The starting design is a nanobody modelled against an anti-anti-sigma regulatory factor from Gammaproteobacteria. All structures and binding outcomes here are computed, and none has been measured in an experiment.

Target: MSITVDNIDGAHGGHSPFTISLGERFDFAEVENFRKCYESLINVEGKILVIDFAKTRYIDSSALGMLINAKRYFDSRETSIRLVKTNEQVRKIFAISRFETKFEIS

Starting design: EVQLLESGGGLVQPGGSLRLSCAASGFTLSHYDMSWVRQAPGKGPEWVSGILRAIGLIYYAASVKGRFTISRDNSKNTLYLQMNSLRAEDTAVYYCARAIFVPPDEDGAPRGQGTLVTVSS

A model of the two together, with the target as the first chain:
Amino acid sequence: MSITVDNIDGAHGGHSPFTISLGERFDFAEVENFRKCYESLINVEGKILVIDFAKTRYIDSSALGMLINAKRYFDSRETSIRLVKTNEQVRKIFAISRFETKFEIS
Amino acid sequence: EVQLLESGGGLVQPGGSLRLSCAASGFTLSHYDMSWVRQAPGKGPEWVSGILRAIGLIYYAASVKGRFTISRDNSKNTLYLQMNSLRAEDTAVYYCARAIFVPPDEDGAPRGQGTLVTVSS
């Protein structure tokens, strides 16, 4: 499985962020898996969701749509999203899409 | 079988125009991100323009913005690059690709064999 979650239940982790770690490709093929991952999180209010791109070498424009959908889902739940460990090519695509105005990116 | 075939390259004077074509077969072009990438002699690949399908955006590199126009004709399953006001610096082999940028080490996204554009007096 290319997408993993390392903190499903926020009540257990206290202040620890939720983390979804992406695989090498984050594209259209991952739409259902990604949605299932973030919808499985509970006790998310006031917490931070980290989406970890450390292994990710390729995204397509469906990845951008998936991230926007996740943001909408968590905006209504007062959960902050951080996009972390992005490589230069991924950051270039985010810049084209003005994602830095919508997400905290590092 | 997925195939991309570039055409329309050639020798042109500075200030001239060319239209490149990329005929796609084995897939519906409008369902994918599509790009033009160029590689000049002795340089790495440069992402020139692309259509980011899922978010409805068209991208141009700063070096070509205002001079180049990407488009597609869905009835012909063909991607185009209209290149105007050509400069010597635009000399390169131009590829179309089913990708936003260069894919990972695996099989990667389909791309064609390329078409050479030479801009010279």

Numbering runs sequentially along each chain and follows no antibody scheme. The binder's CDR1 and CDR2 loops gather around target Ser61, in a helix, while binder Trp47 and Tyr59 rest against target Ile96. CDR3 reaches across target Tyr58, Asp60, Ser61, Gln89 and Ile93, and its Asp105 forms a salt bridge with target Arg57. Each variant mutates the incumbent, the best binder design so far.

## Variant 1: D33H

Binder Asp33, in CDR1, hydrogen-bonds to the backbone and side chain of target Ser61, but lies near the like charge of target Asp60. Where does D33H stand relative to the incumbent?

Prediction: Behind it. The variant cannot be placed on the target with confidence. Aspartate's hydrogen bonds may be worth more than relief from the charge repulsion.

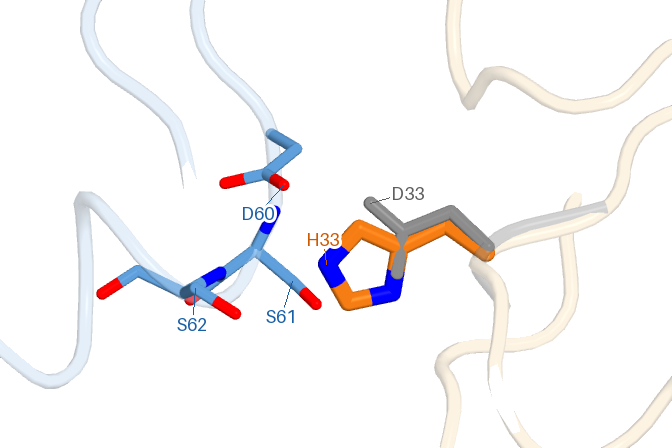
D33H laid onto the incumbent's pose, with the old side chain gray, the new one orange, and target Asp60, Ser61 and Ser62 blue. These views use one predicted model apiece and draw its polar contacts as dashes; only those that persist from model to model count as bonds in the text.

## Variant 2: F101S

In CDR3, binder Phe101 lies against target Tyr58, Gln89 and Ile93. Is F101S good or bad for binding?

Prediction: Bad. No reliable arrangement of the complex emerges. A small, polar serine probably cannot replace the nonpolar surface that covers target Ile93.

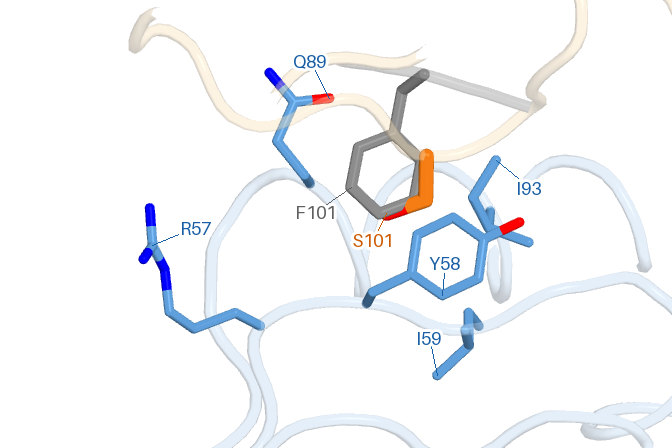
F101S with target Arg57, Tyr58, Ile59, Gln89 and Ile93.

## Variant 3: A54G

Binder Ala54, in CDR2, touches target Ser61 and Ser62, and its backbone hydrogen-bonds to Ser61. Is binding tighter or looser after A54G?

Prediction: Looser. The binder's placement becomes uncertain. Glycine removes a methyl group that may fit snugly here, and it could make the loop more flexible.

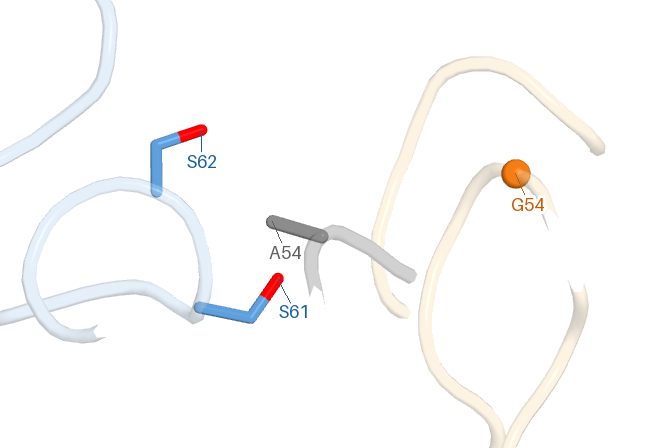
A54G laid onto the incumbent's pose, beside target Ser61 and Ser62.

## Variant 4: F101L

F101L puts a branched aliphatic side chain where the binder's aromatic ring meets target Tyr58, Gln89 and Ile93. How does it compare with the incumbent?

Prediction: Ahead, and F101L is carried forward. Leu101 contacts target Lys92 and Ile93, and binder Leu57 gains contact with target Ser97. Leucine keeps the nonpolar character that serine lacks and may fit this helix better than a flat ring.

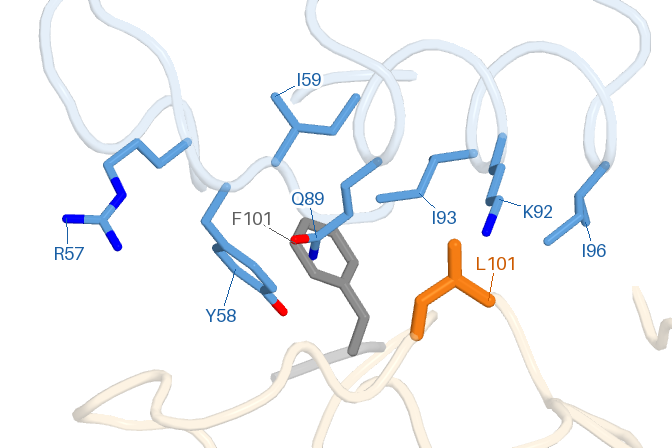
F101L with target residues including Tyr58, Gln89, Lys92 and Ile93.

## Variant 5: D33Y

D33Y replaces the binder carboxylate that hydrogen-bonds to target Ser61 with a phenol ring. Does that help or hurt binding?

Prediction: It hurts greatly. The modelled complex is too uncertain to interpret. Tyrosine is probably too bulky to reproduce aspartate's close polar contacts.

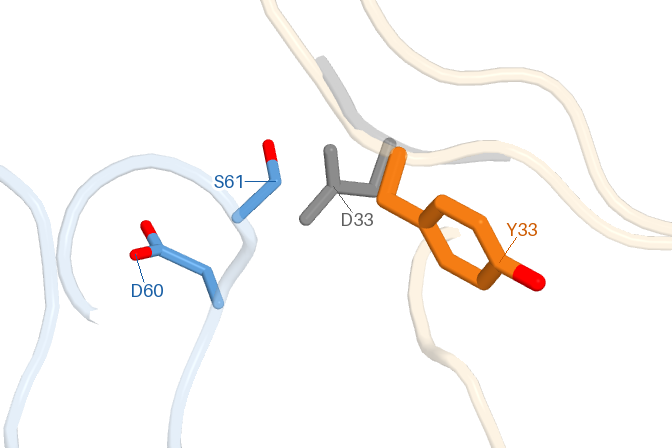
D33Y laid onto the incumbent's pose, near target Asp60 and Ser61.

## Variant 6: R53V

Binder Arg53, in CDR2, engages target Ser61 through a backbone hydrogen bond. Does R53V tighten or loosen binding?

Prediction: It tightens binding, and R53V joins the incumbent. Val53 makes the same backbone bond, so the contacts do not explain the gain.

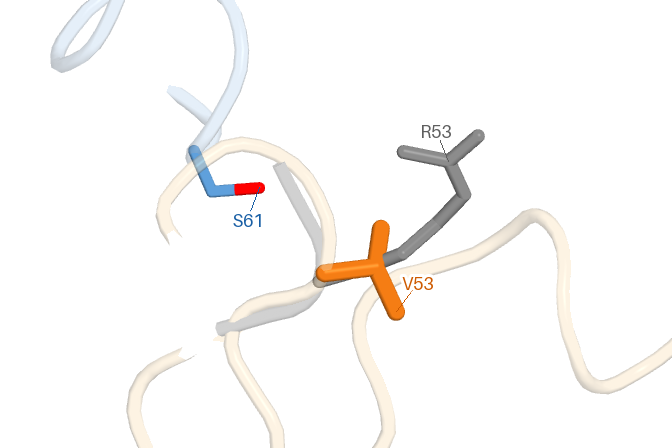
R53V beside target Ser61.

## Variant 7: L57I

In the incumbent, CDR2 residue Leu57 leans on target Ile96 and Ser97. Where does L57I rank against it?

Prediction: Behind. Ile57 only grazes target Ser97 and no longer reaches Ile96. Moving the branch closer to the backbone seems to draw the side chain away from the helix.

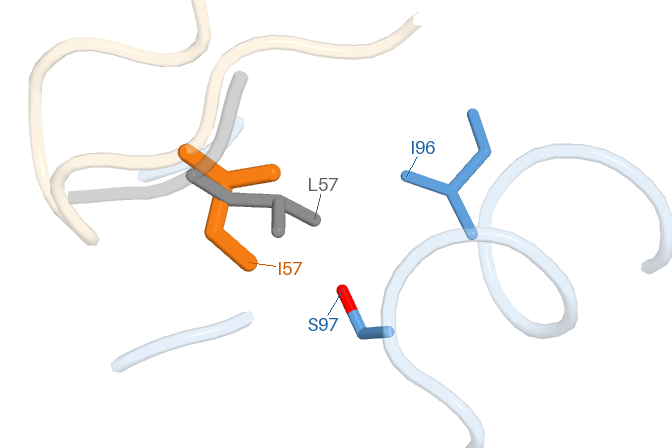
L57I with target Ile96 and Ser97.

## Variant 8: V102P

Binder Val102, in CDR3, makes only glancing contact with target Gln89. Is V102P good or bad for binding?

Prediction: Good, and V102P is kept. Pro102 touches target Gln89 just as lightly. Binder Trp47 shifts from target Ile96 to Lys92, and binder Leu101 loses a contact it has in the incumbent with target Gln89. These changes offer no clear explanation, though proline may steady the loop in a useful shape.

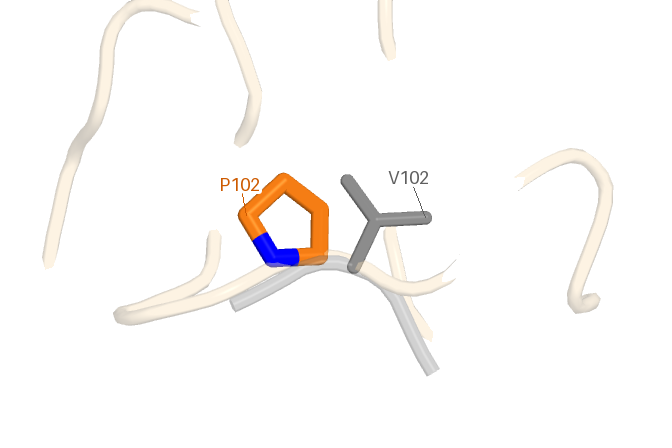
V102P, with no target residue close enough to be drawn.

## Variant 9: Y59L

Binder Tyr59, in CDR2, rests on target Ile96. Is binding tighter or looser after Y59L?

Prediction: Tighter, so Y59L is carried forward. Leu59 contacts both target Ile96 and Ser97, while binder Leu57 lets go of both. Binder Trp47 returns from target Lys92 to Ile96, and binder Leu101 regains target Gln89. The smaller side chain may let this face of the binder settle better against the helix.

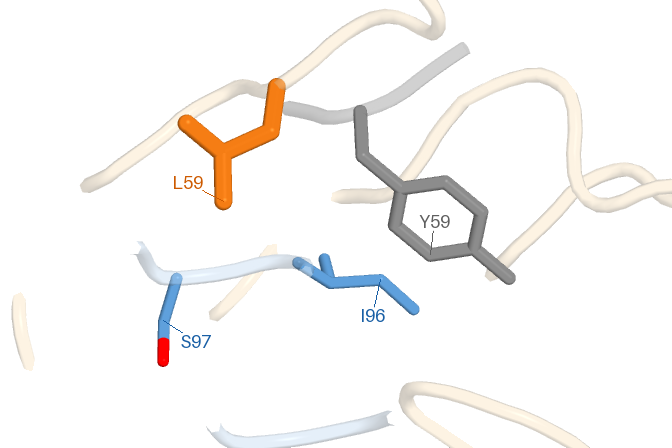
Y59L with target Ile96 and Ser97.

## Variant 10: A54N

A54N adds an amide where binder Ala54 meets target Ser61 and Ser62. Where does this variant stand relative to the incumbent?

Prediction: Behind it. Asn54 keeps alanine's contacts and adds hydrogen bonds to both serines, but binder Val53 loses its backbone bond to target Ser61. The larger side chain may crowd the loop.

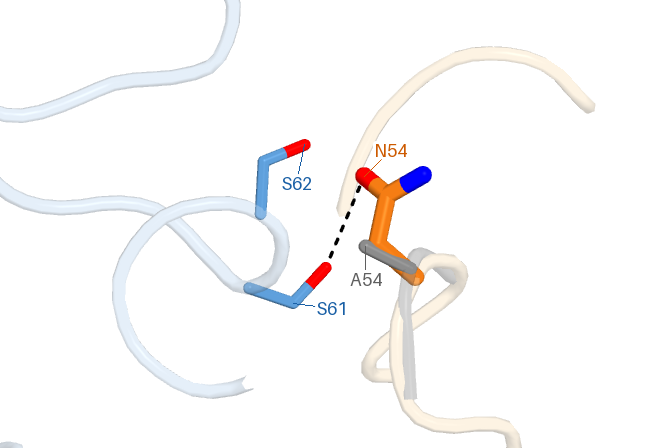
A54N with target Ser61 and Ser62.

## Variant 11: A54T

A54T swaps the same binder methyl group, next to target Ser61 and Ser62, for a branched side chain bearing a hydroxyl. Is that good or bad for binding?

Prediction: Bad. Thr54 hydrogen-bonds to both serines with no contact lost, so the contacts alone do not account for the result. Taken with glycine and asparagine, it suggests a space sized for alanine, where extra polar bonds do not repay the cost of bulk or of shedding water.

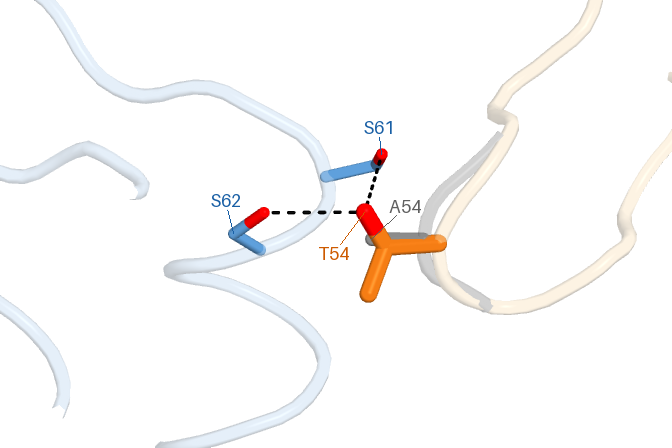
A54T with target Ser61 and Ser62.

## Variant 12: D33P

D33P brings a rigid ring into CDR1, where binder Asp33 touches and hydrogen-bonds to target Ser61. Does binding tighten or loosen?

Prediction: It loosens greatly. No dependable binding geometry is found. Proline's side chain cannot form those hydrogen bonds, and it may also distort the backbone.

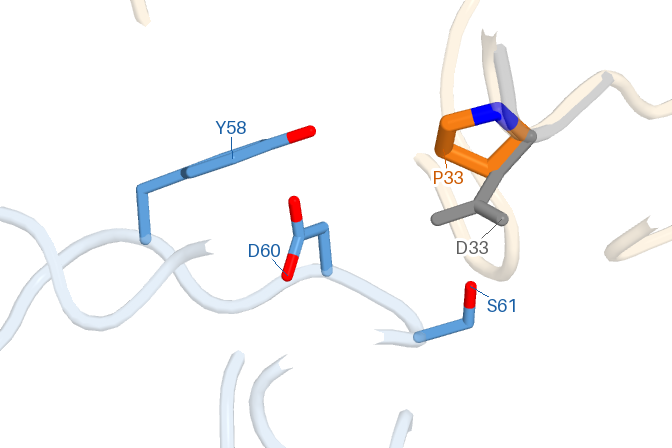
D33P laid onto the incumbent's pose, near target Tyr58, Asp60 and Ser61.

## Variant 13: L52Q

Binder Leu52, in CDR2, sits against target Ser61. How does L52Q compare with the incumbent?

Prediction: Far behind. Gln52 still touches target Ser61 and adds a hydrogen bond to target Ser97, so the drop is not evident from its contacts. One possibility is that a polar amide is costly to bury where leucine fits.

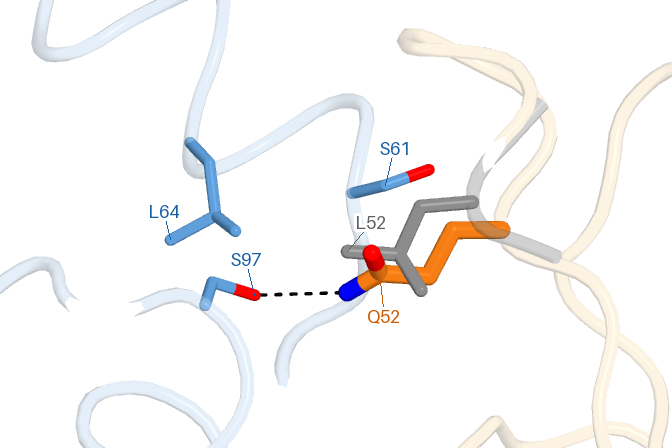
L52Q with target Ser61, Leu64 and Ser97.

## Variant 14: D33L

Binder Asp33 bonds to target Ser61 while lying close to the negative target Asp60. Is the nonpolar replacement D33L good or bad for binding?

Prediction: Very bad. Where the binder would sit is unclear. Leucine branches much as aspartate does but its side chain accepts no hydrogen bonds, which suggests that shape is not enough.

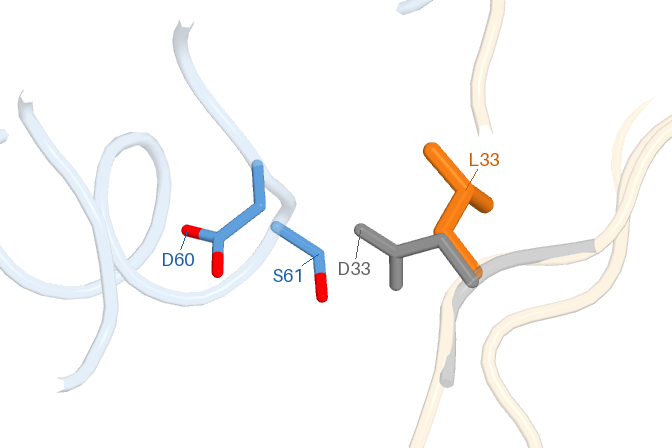
D33L laid onto the incumbent's pose, near target Asp60 and Ser61.

## Variant 15: P102H

Binder Pro102 just brushes target Gln89. Is binding tighter or looser after P102H?

Prediction: Looser. His102 makes a backbone hydrogen bond to target Gln89, but binder Leu101 loses its own backbone bond to that residue and its contact with target Ile96. This fits the idea that proline helps by shaping the loop.

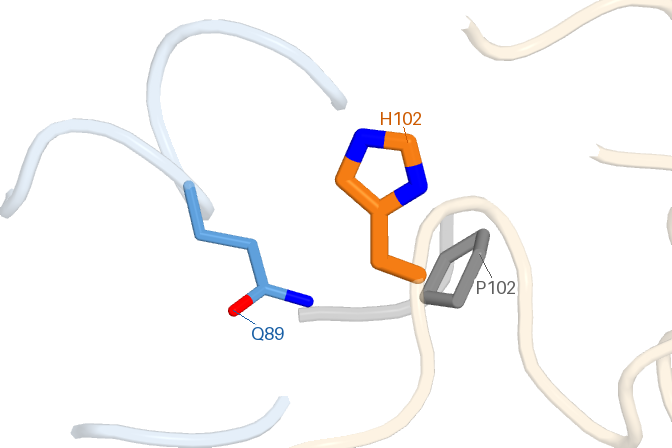
P102H beside target Gln89.

## Variant 16: I100L

Binder Ile100, in CDR3, spans target Asp60, Ser61 and Ile93. Where does I100L stand relative to the incumbent?

Prediction: Far behind it. Leu100 contacts target Ile93 and Ile96 but leaves Asp60 and Ser61. Isoleucine's branching probably lets it bridge the two parts of the site, whereas leucine leans toward one.

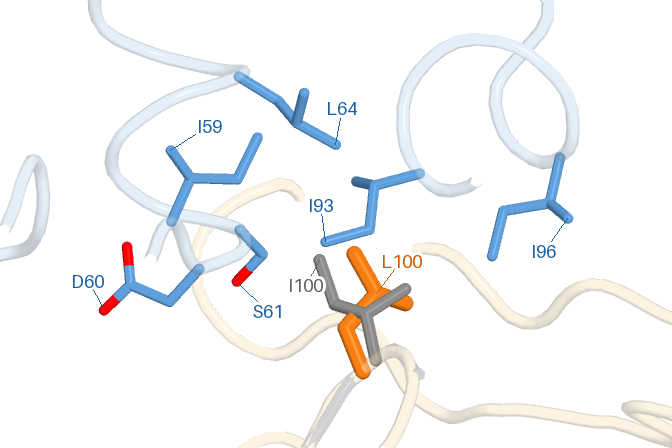
I100L with target residues including Asp60, Ser61, Ile93 and Ile96.

## Variant 17: D33N

D33N keeps roughly the size of binder Asp33, the hydrogen-bond partner of target Ser61, while removing its charge near target Asp60. Does that help or hurt binding?

Prediction: It hurts greatly. Even this close analogue yields no trustworthy placement. Together with the other mutations here, it suggests that target Ser61 favors a carboxylate, with its two accepting oxygens, despite the neighboring negative charge.

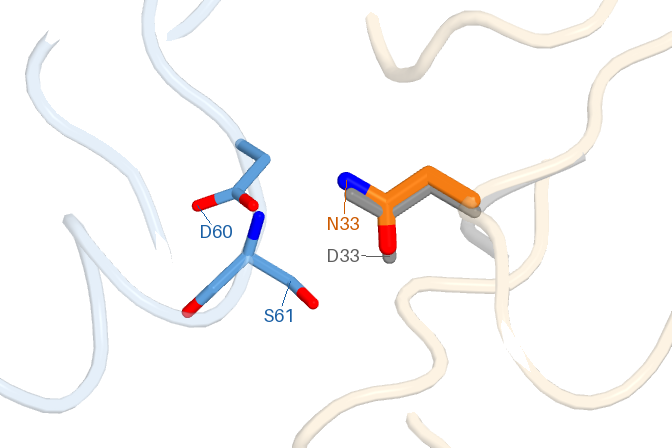
D33N laid onto the incumbent's pose, near target Asp60 and Ser61.

## The final design

The best design is variant 9, which carries R53V/Y59L/F101L/V102P. It is predicted to bind far better than the starting design, and its interface is modelled with confidence.

Final design: EVQLLESGGGLVQPGGSLRLSCAASGFTLSHYDMSWVRQAPGKGPEWVSGILVAIGLILYAASVKGRFTISRDNSKNTLYLQMNSLRAEDTAVYYCARAILPPPDEDGAPRGQGTLVTVSS

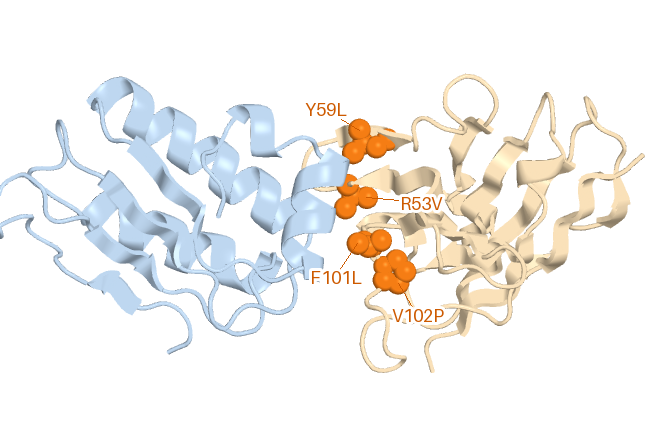
The final complex, with the target pale blue, the binder pale orange, and the side chains of R53V/Y59L/F101L/V102P as orange spheres.

## What this target wants

The predictions favor a binder that closely surrounds target Ser61. On the binder, that means a carboxylate at Asp33, nonpolar Leu52, backbone hydrogen bonds from Val53 and Ala54, and Ile100 bridging to target Ile93. Valine is preferred to arginine at position 53, and a methyl group suits position 54.

Along the target helix from Gln89 to Ser97, they favor leucine over the original aromatic rings at binder positions 59 and 101, with proline at 102. Binder Trp47 and Ile55 add nonpolar contacts with target Ile96 and Leu64 respectively, though no variant tests them.

They argue against replacing binder Asp33, shrinking or enlarging Ala54, putting polar side chains at 52 or 101, and treating leucine and isoleucine as interchangeable at 57 or 100. An added hydrogen bond is not enough to justify a mutation here: predicted binding fares better when the bonds to target Ser61 are preserved and the nonpolar fit nearby is refined.